# Side chains at the interface: a minibinder for a DUF4375 protein

The starting design was an 88-residue helical minibinder, set against a DUF4375 domain-containing protein from Eubacteriales. All structures here were computed, and every statement about binding is a prediction drawn from a modelled interface, not a measurement.

Target sequence: MEFEKLYKKLEATDISDFYRVDTDFMLEIISMTDIPDTLRIYSTISQWLGNSLRSGVWTYYEIADTQDLKVTAQYLSRSSWKEFHNMFCLGMHDYQSPQFIENFDYPQEWIDESESIDKWIWDNEQKLYEWQREFLLTHRDEVCSL

Starting binder: SRVEILSKRRIAELKAQAERVLEVVDATDDDGEELISLIEQQEAGDKEAPAQLTALLKKLFSATPEREGAEALLDLLHIHFFFIQVVQ

The predicted pose of the binder on its target:
């Protein structure tokens, strides 16, 4: 099926080209309804990283679904990479609160913090791609059974 | 509403990123025109445009071996994800 083909590509793809496999998975996920938590976590992290590289991680929190954040933070809290969990949670603020709805005048402290997270992401970009790759491989049987 | 305000900002981002895509991706004239047209249809509230845009992104990405173009398409996809999550 579609995911089995993507896993074969994932295994054949050098880590320096992981962005292509990430795109392939995201293109399949975007059309799905009622996605399992495994793919919810994957797509959340892909969006978190992508918004960081494009415009700053705060732009992801402006639109992030609460369930996506909750499920993803819970998963990361159980992993050995504690700094990743800390950075993902550090960026969570009330970006979506009604008091900011007209002017998008978020506290400067939130934006400065987002920039720090962006720098951390850049410094760890290859390790984060390796994490995404290992995440997909770890959950292959579940994802391929969809 | 917040959704309406964010949607207008994200449409502007989608248009800007589409221009970036057309600068770095060697798309046919027809596909470039379709990309802009689908974004305009999505702005106008066409319910079929998001799925058609997804299909066009798949086509363009599979035809784009160079890293700069592929990354521009991925950036467009991340902006497009907002509309799939919010509009549908």
């Amino acid at each position: 099926m579609e995911f089995e083909k993507l896993y074969k590509k994932l295994e054949a793809t050098d880590i320096s080209d992981f962005y292509r496999v990430d795109t392939d998975f995201m293109l399949e996920i975007i059309s799905m309804t009622d996605i399992p938590d495994t793919l919810r976590i994957y797509s959340t992290i892909s969006q978190w990283l992508g918004n960081s590289l494009r415009s700053g991680v705060w732009t992801y929190y402006e639109i992030a679904d609460t369930q996506d954040l909750k499920v993803t933070a819970q998963y990361l809290s159980r992993s050995s990479w504690k700094e990743f969990h800390n950075m993902f949670c550090l960026g969570m603020h009330d970006y979506q609160s009604p008091q900011f709805i007209e002017n998008f005048d978020y506290p400067q402290e939130w934006i400065d913090e987002s920039e720090s997270i962006d720098k951390w992401i850049w410094d760890n970009e290859q390790k984060l791609y390796e994490w995404q790759r290992e995440f997909l491989l770890t959950h292959r049987d579940e994802v391929c059974s969809l | 509403s917040r959704v309406e305000i964010l949607s207008k900002r994200r449409i502007a981002e989608l248009k800007a990123q589409a221009e970036r895509v057309l600068e770095v991706v060697d798309a046919t004239d027809d596909d470039g025109e379709e990309l802009i047209s689908l974004i305009e249809q999505q702005e106008a509230g066409d319910k079929e445009a998001p799925a058609q845009l997804t299909a066009l992104l798949k086509k363009l990405f599979s035809a784009t071996p160079e890293r700069e173009g592929a990354e521009a398409l991925l950036d467009l996809l991340h902006i497009h994800f907002f509309f799939i999550q919010v509009v549908q």

The binder's fourth helix supplied much of the interface, laying Leu74, Leu77, His80, Phe81 and Ile84 along the target helix that carries Thr23, Met26 and Ile30. Nearby, binder Phe82 rested on target Ile63, and binder Arg67 on target Tyr19. The third helix and the following loop met target Arg20, Leu27 and Glu28, while the first helix reached target Arg54, Glu62 and the loop around Phe104.

Each round made one or two replacements in the working design, meaning the best variant so far, and was judged against it.

## Helix 1 and the start of helix 4

Round 1 tried Arg67→Asp, and the modelled interaction got weaker. At the start of the binder's fourth helix, arginine had hydrogen-bonded to the backbone of target Ser16 and leaned on target Tyr19. Aspartate found no lasting partner, and binder Ala70 and Glu71 also lost touch with that tyrosine. Its short, acidic side chain probably could not replace arginine's reach or hydrogen-bond donors.

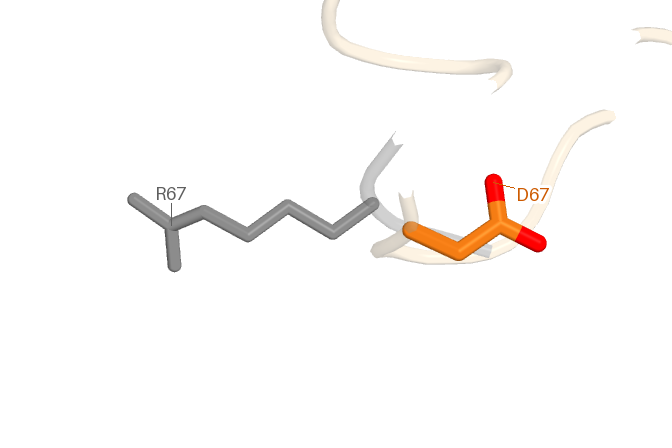
Arg67→Asp, with the old binder overlaid on the new pose and no target residue near enough to draw; close-ups show old side chains in gray, new ones in orange and target residues in blue. Throughout, dashed lines are the polar contacts of just the one model drawn; the description keeps to bonds found in a majority of the models.

The pair Arg9→Lys/Arg67→Thr, in round 2, was expected to hurt. On the first helix, Arg9 had formed a salt bridge with target Glu62 and touched target Phe104, whereas lysine only grazed the glutamate. Thr67 made no stable contact, and target Arg54 switched its salt bridge from binder Glu13 to Asp75. Either replacement could have contributed.

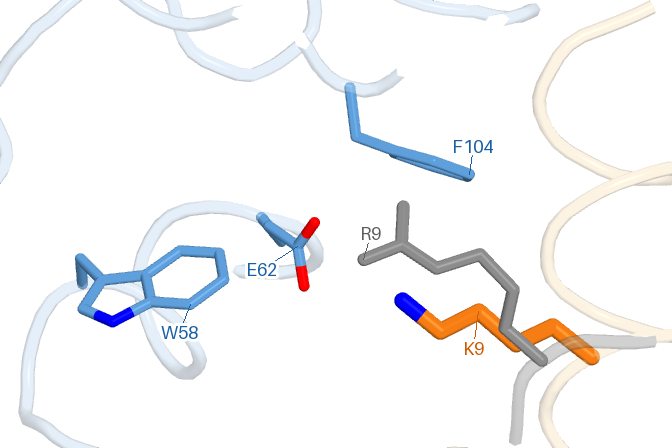
Arg9→Lys beside target Trp58, Glu62 and Phe104.

In round 3, Leu6→Ile left predicted binding about the same. Both side chains rested on target Phe104, which apparently accepted either branching pattern. Leucine stayed.

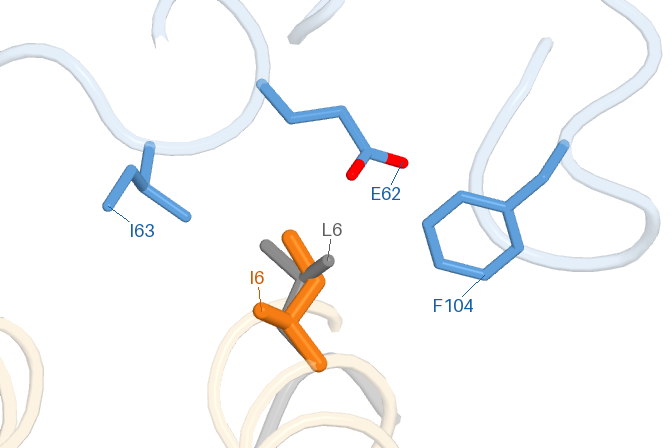
Leu6→Ile with target Glu62, Ile63 and Phe104.

Round 4 combined Arg9→Asn/His80→Leu, with little effect on the modelled interaction. Asparagine gave up the salt bridge to target Glu62 and just brushed target Phe104, while leucine took over histidine's contact with target Ile30. The bridge looked dispensable, although opposing effects could have cancelled out.

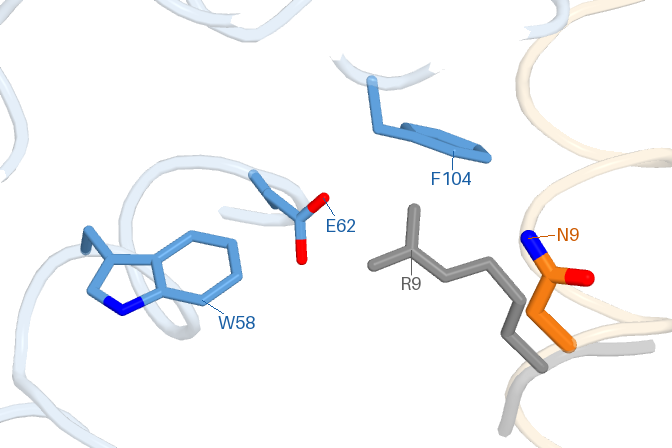
Arg9→Asn near target Trp58, Glu62 and Phe104.

## Along helix 4

Phe81→Lys weakened the modelled interaction in round 5. The binder's phenylalanine had sat among target Met26, Ile29, Ile30 and Gln47, and lysine still reached all but Ile29. The likely cost was placing a charged amine in largely hydrophobic surroundings with no compensating salt bridge.

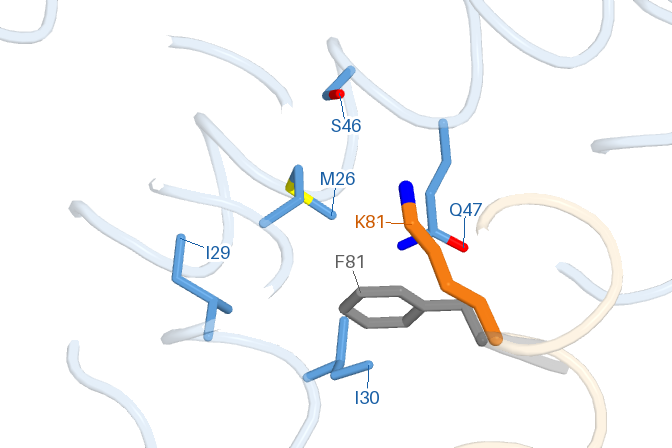
Phe81→Lys among target Met26, Ile29, Ile30, Ser46 and Gln47.

Round 6 brought Glu13→Asp/Arg67→Tyr, a combination expected to hurt. Shortening the acid on the first helix removed its salt bridge with target Arg54. Tyr67 kept contact with target Tyr19 but lost the hydrogen bond to target Ser16, and binder Ala70 and Glu71 again came away from Tyr19. The blame could not be divided, and the starting sequence remained the working design.

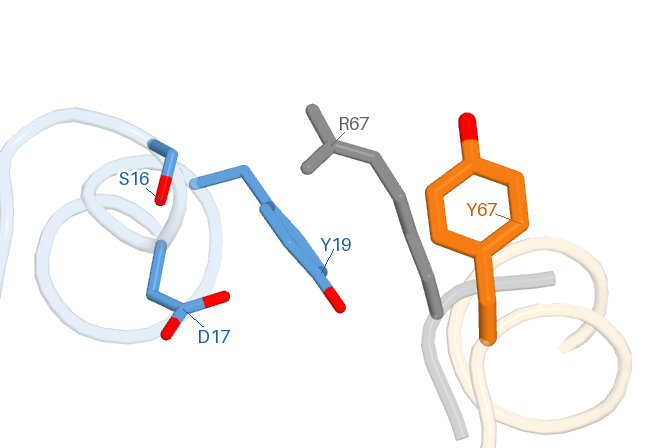
Arg67→Tyr beside target Ser16, Asp17 and Tyr19.

With Phe81→Tyr in round 7, the modelled interaction got stronger. The ring stayed against target Met26, Ile30 and Gln47 but no longer touched Ile29. No new hydrogen bond appeared for the hydroxyl, so the contacts did not explain the gain. Tyr81 entered the working design.

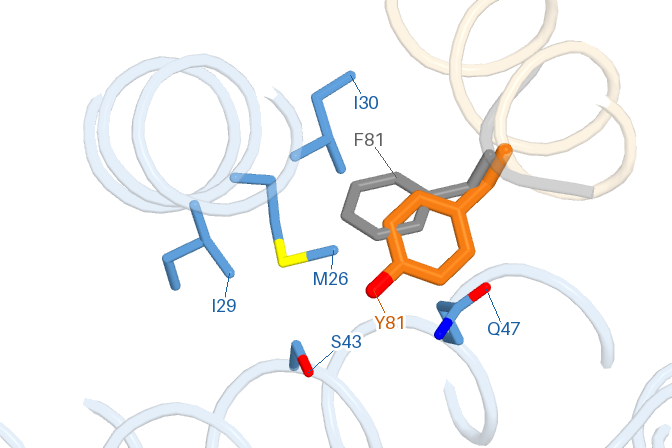
Phe81→Tyr among target Met26, Ile29, Ile30, Ser43 and Gln47.

Round 8 tried Ile84→Trp, which made the modelled interaction far weaker and was dropped. One turn further along the binder helix, both residues lay against target Ile30. Tryptophan's bulky ring may have fitted poorly, though the unchanged partner gave no clear reason for so large a loss.

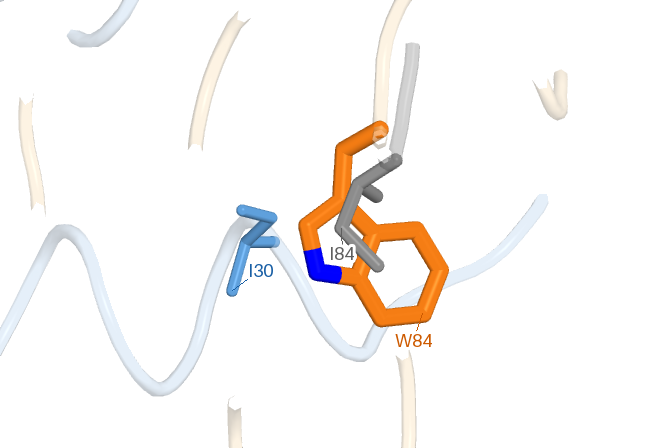
Ile84→Trp next to target Ile30.

Phe82→Asp, in round 9, was expected to help and was carried forward. Phenylalanine had touched only target Ile63. Aspartate kept that contact while adding hydrogen bonds to target Gln47 and Asn51 and a salt bridge to target Arg54. Among other shifts, binder Gln85 settled against target Ile63. The ring had apparently been sitting beside polar groups it could not satisfy, and a carboxylate offered them both hydrogen-bond acceptors and a complementary charge.

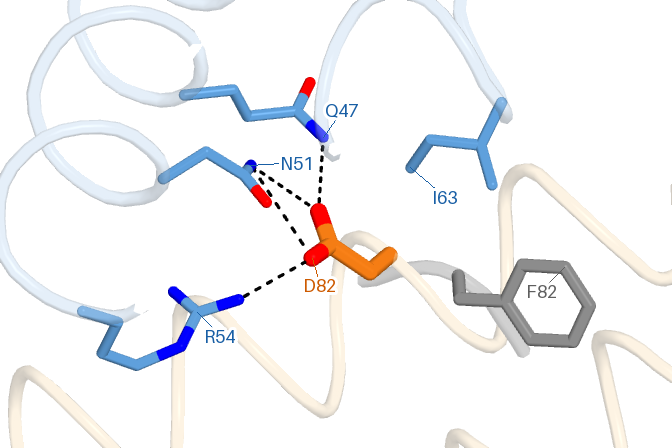
Phe82→Asp with target Gln47, Asn51, Arg54 and Ile63.

## The connecting loop and helix 1

In round 10, Thr64→Trp gave a weaker modelled interaction. In the loop before the binder's fourth helix, threonine had used its backbone to hydrogen-bond with target Arg20. Tryptophan lay against the arginine instead, and the backbone bond passed to binder Pro65. The larger residue may have strained the loop, but these contacts alone did not settle the cause.

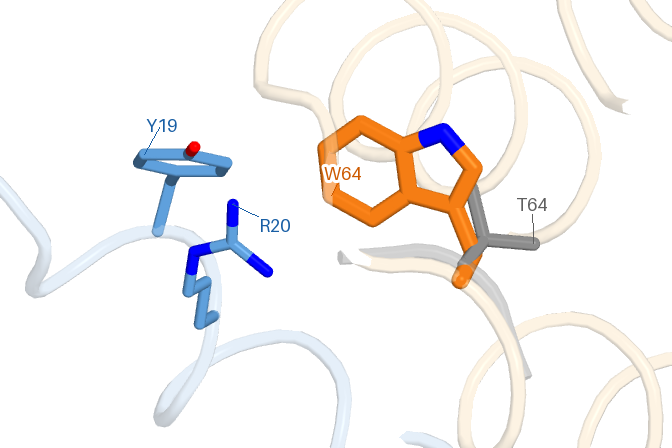
Thr64→Trp beside target Tyr19 and Arg20.

Round 11's Arg9→Val was expected neither to help nor to hurt. Valine held no persistent contact with the target, so the salt bridge from binder Arg9 to target Glu62 seemed to add little, as round 4 had suggested. Surface salt bridges often gain little over leaving both charges in water.

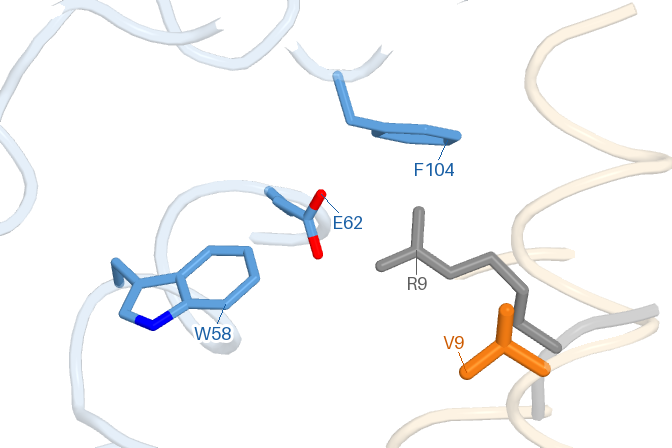
Arg9→Val near target Trp58, Glu62 and Phe104.

Predicted binding held steady with Leu6→Met in round 12. The longer, flexible methionine kept leucine's contact with target Phe104 and also reached target Glu62 and Ile63. Touching more of the target brought no evident advantage, and the working design still carried only Tyr81 and Asp82 as changes.

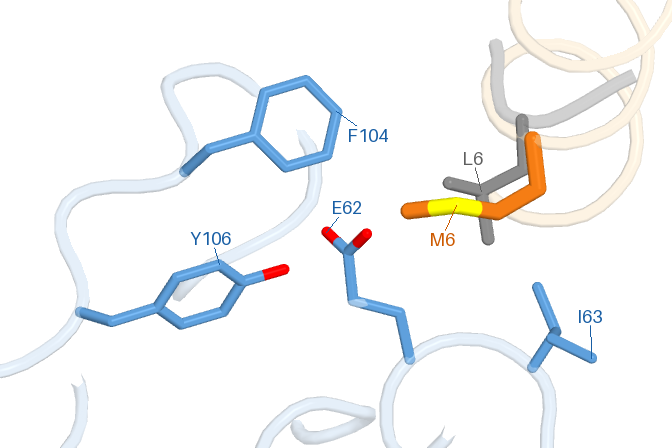
Leu6→Met with target Glu62, Ile63, Phe104 and Tyr106.

## The target's Met26 helix and Phe104 loop

Round 13 made the replacement Tyr81→Ser, and the modelled interaction barely moved. Serine surrendered the ring's packing against target Met26 and Ile30 but hydrogen-bonded to target Gln47, while binder His78 lost a hydrogen bond to target Ser46. The new polar contact may have offset those losses.

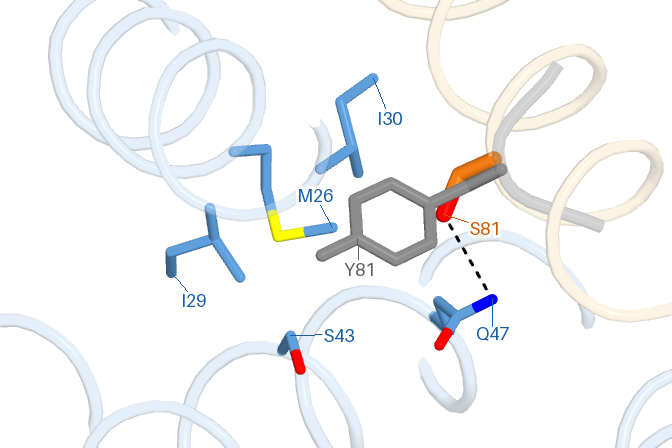
Tyr81→Ser among target Met26, Ile29, Ile30, Ser43 and Gln47.

Tyr81→Met, in round 14, was also predicted to be about neutral. Methionine covered target Met26, Ile30 and Gln47 just as tyrosine had, suggesting that a flexible, uncharged chain could stand in for the ring. The working design kept tyrosine.

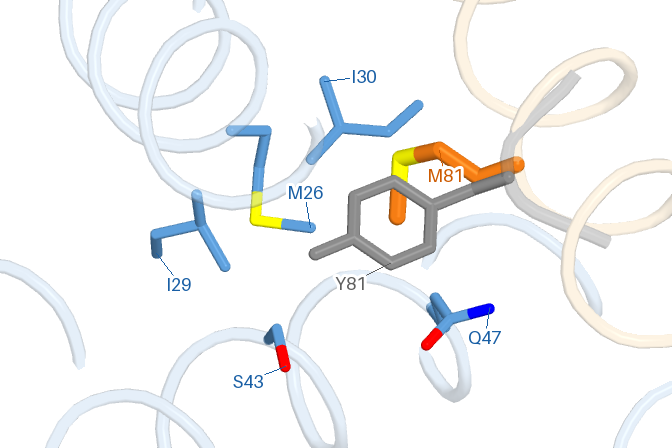
Tyr81→Met among target Met26, Ile29, Ile30, Ser43 and Gln47.

Round 15 paired Leu74→Ser/Tyr81→Phe, and the modelled interaction grew stronger. Where binder Leu74 had simply rested on target Thr23, serine both touched it and hydrogen-bonded to it, a natural match between hydroxyl-bearing residues. The restored Phe81 added target Ile29 and Ser43 to tyrosine's contacts, and binder His78 gained a hydrogen bond to target Asp22. This round alone could not apportion the credit, and both replacements joined the working design.

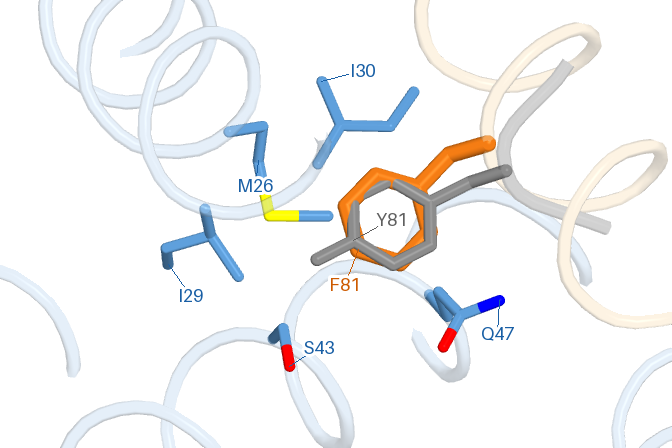
Tyr81→Phe among target Met26, Ile29, Ile30, Ser43 and Gln47.

In round 16, Arg2→Tyr/Phe81→Val made no appreciable difference to predicted binding. Near the binder's N-terminus, tyrosine preserved arginine's hydrogen bonds to target Tyr106 and the backbone of target Tyr95, and added packing against target Gln96 and Ile101. The smaller Val81 lost touch with target Ile29 and Ser43. The two may have balanced, or both may have mattered little. Neither was kept.

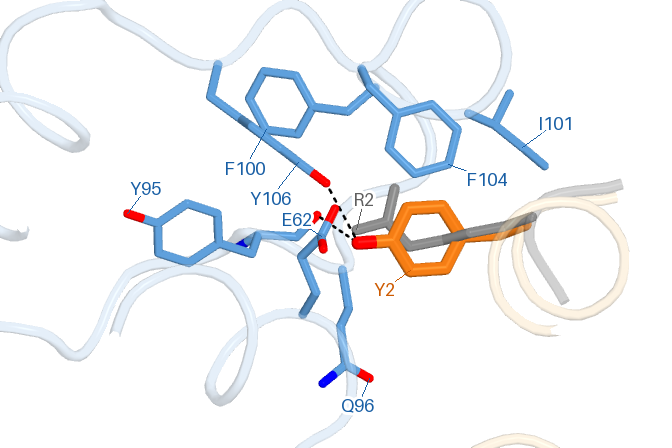
Arg2→Tyr with target residues including Tyr95, Gln96, Ile101, Phe104 and Tyr106.

Round 17 applied Phe81→Tyr, leaving the modelled interaction about level. Tyrosine held on to target Met26, Ile30 and Gln47 but not Ile29 or Ser43, and binder His80 slipped off target Ile30. The replacement expected to help in round 7 thus offered nothing clear in this background and was not adopted. Since the two rings were roughly equivalent here, Ser74 probably accounted for the gain in round 15.

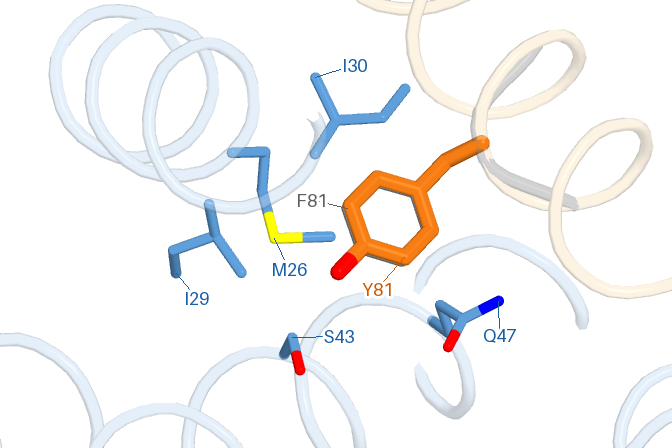
Phe81→Tyr beside target Met26, Ile29, Ile30, Ser43 and Gln47.

## The whole interface

The best variant was the working design from round 15, which differed from the start only by Leu74→Ser/Phe82→Asp. Its modelled interaction was far stronger than the starting design's, and its interface was predicted with confidence.

Final binder: SRVEILSKRRIAELKAQAERVLEVVDATDDDGEELISLIEQQEAGDKEAPAQLTALLKKLFSATPEREGAEALSDLLHIHFDFIQVVQ

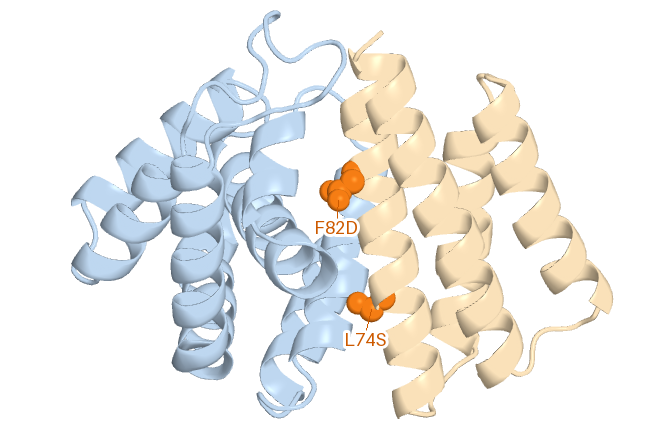
The final complex, with the target in pale blue, the binder in pale orange and the changed side chains, Ser74 and Asp82, as orange spheres.

The predictions favored a binder whose fourth helix combined hydrophobic packing with well-placed polar groups. The clearest preference was for aspartate at binder position 82, facing target Gln47, Asn51 and Arg54. Serine at position 74, opposite target Thr23, had less direct support. Arginine was favored at position 67, since every variant without it was expected to bind more weakly, although only aspartate was tried alone.

Binder position 81, against target Met26 and Ile30, suited phenylalanine or tyrosine and tolerated several other uncharged residues. On the first helix, position 6 accepted other hydrophobic side chains, and position 9 did not need its salt bridge. The replacements to avoid, according to the predictions, were lysine at 81, aspartate at 67, tryptophan in the loop at 64 and, above all, tryptophan in place of Ile84.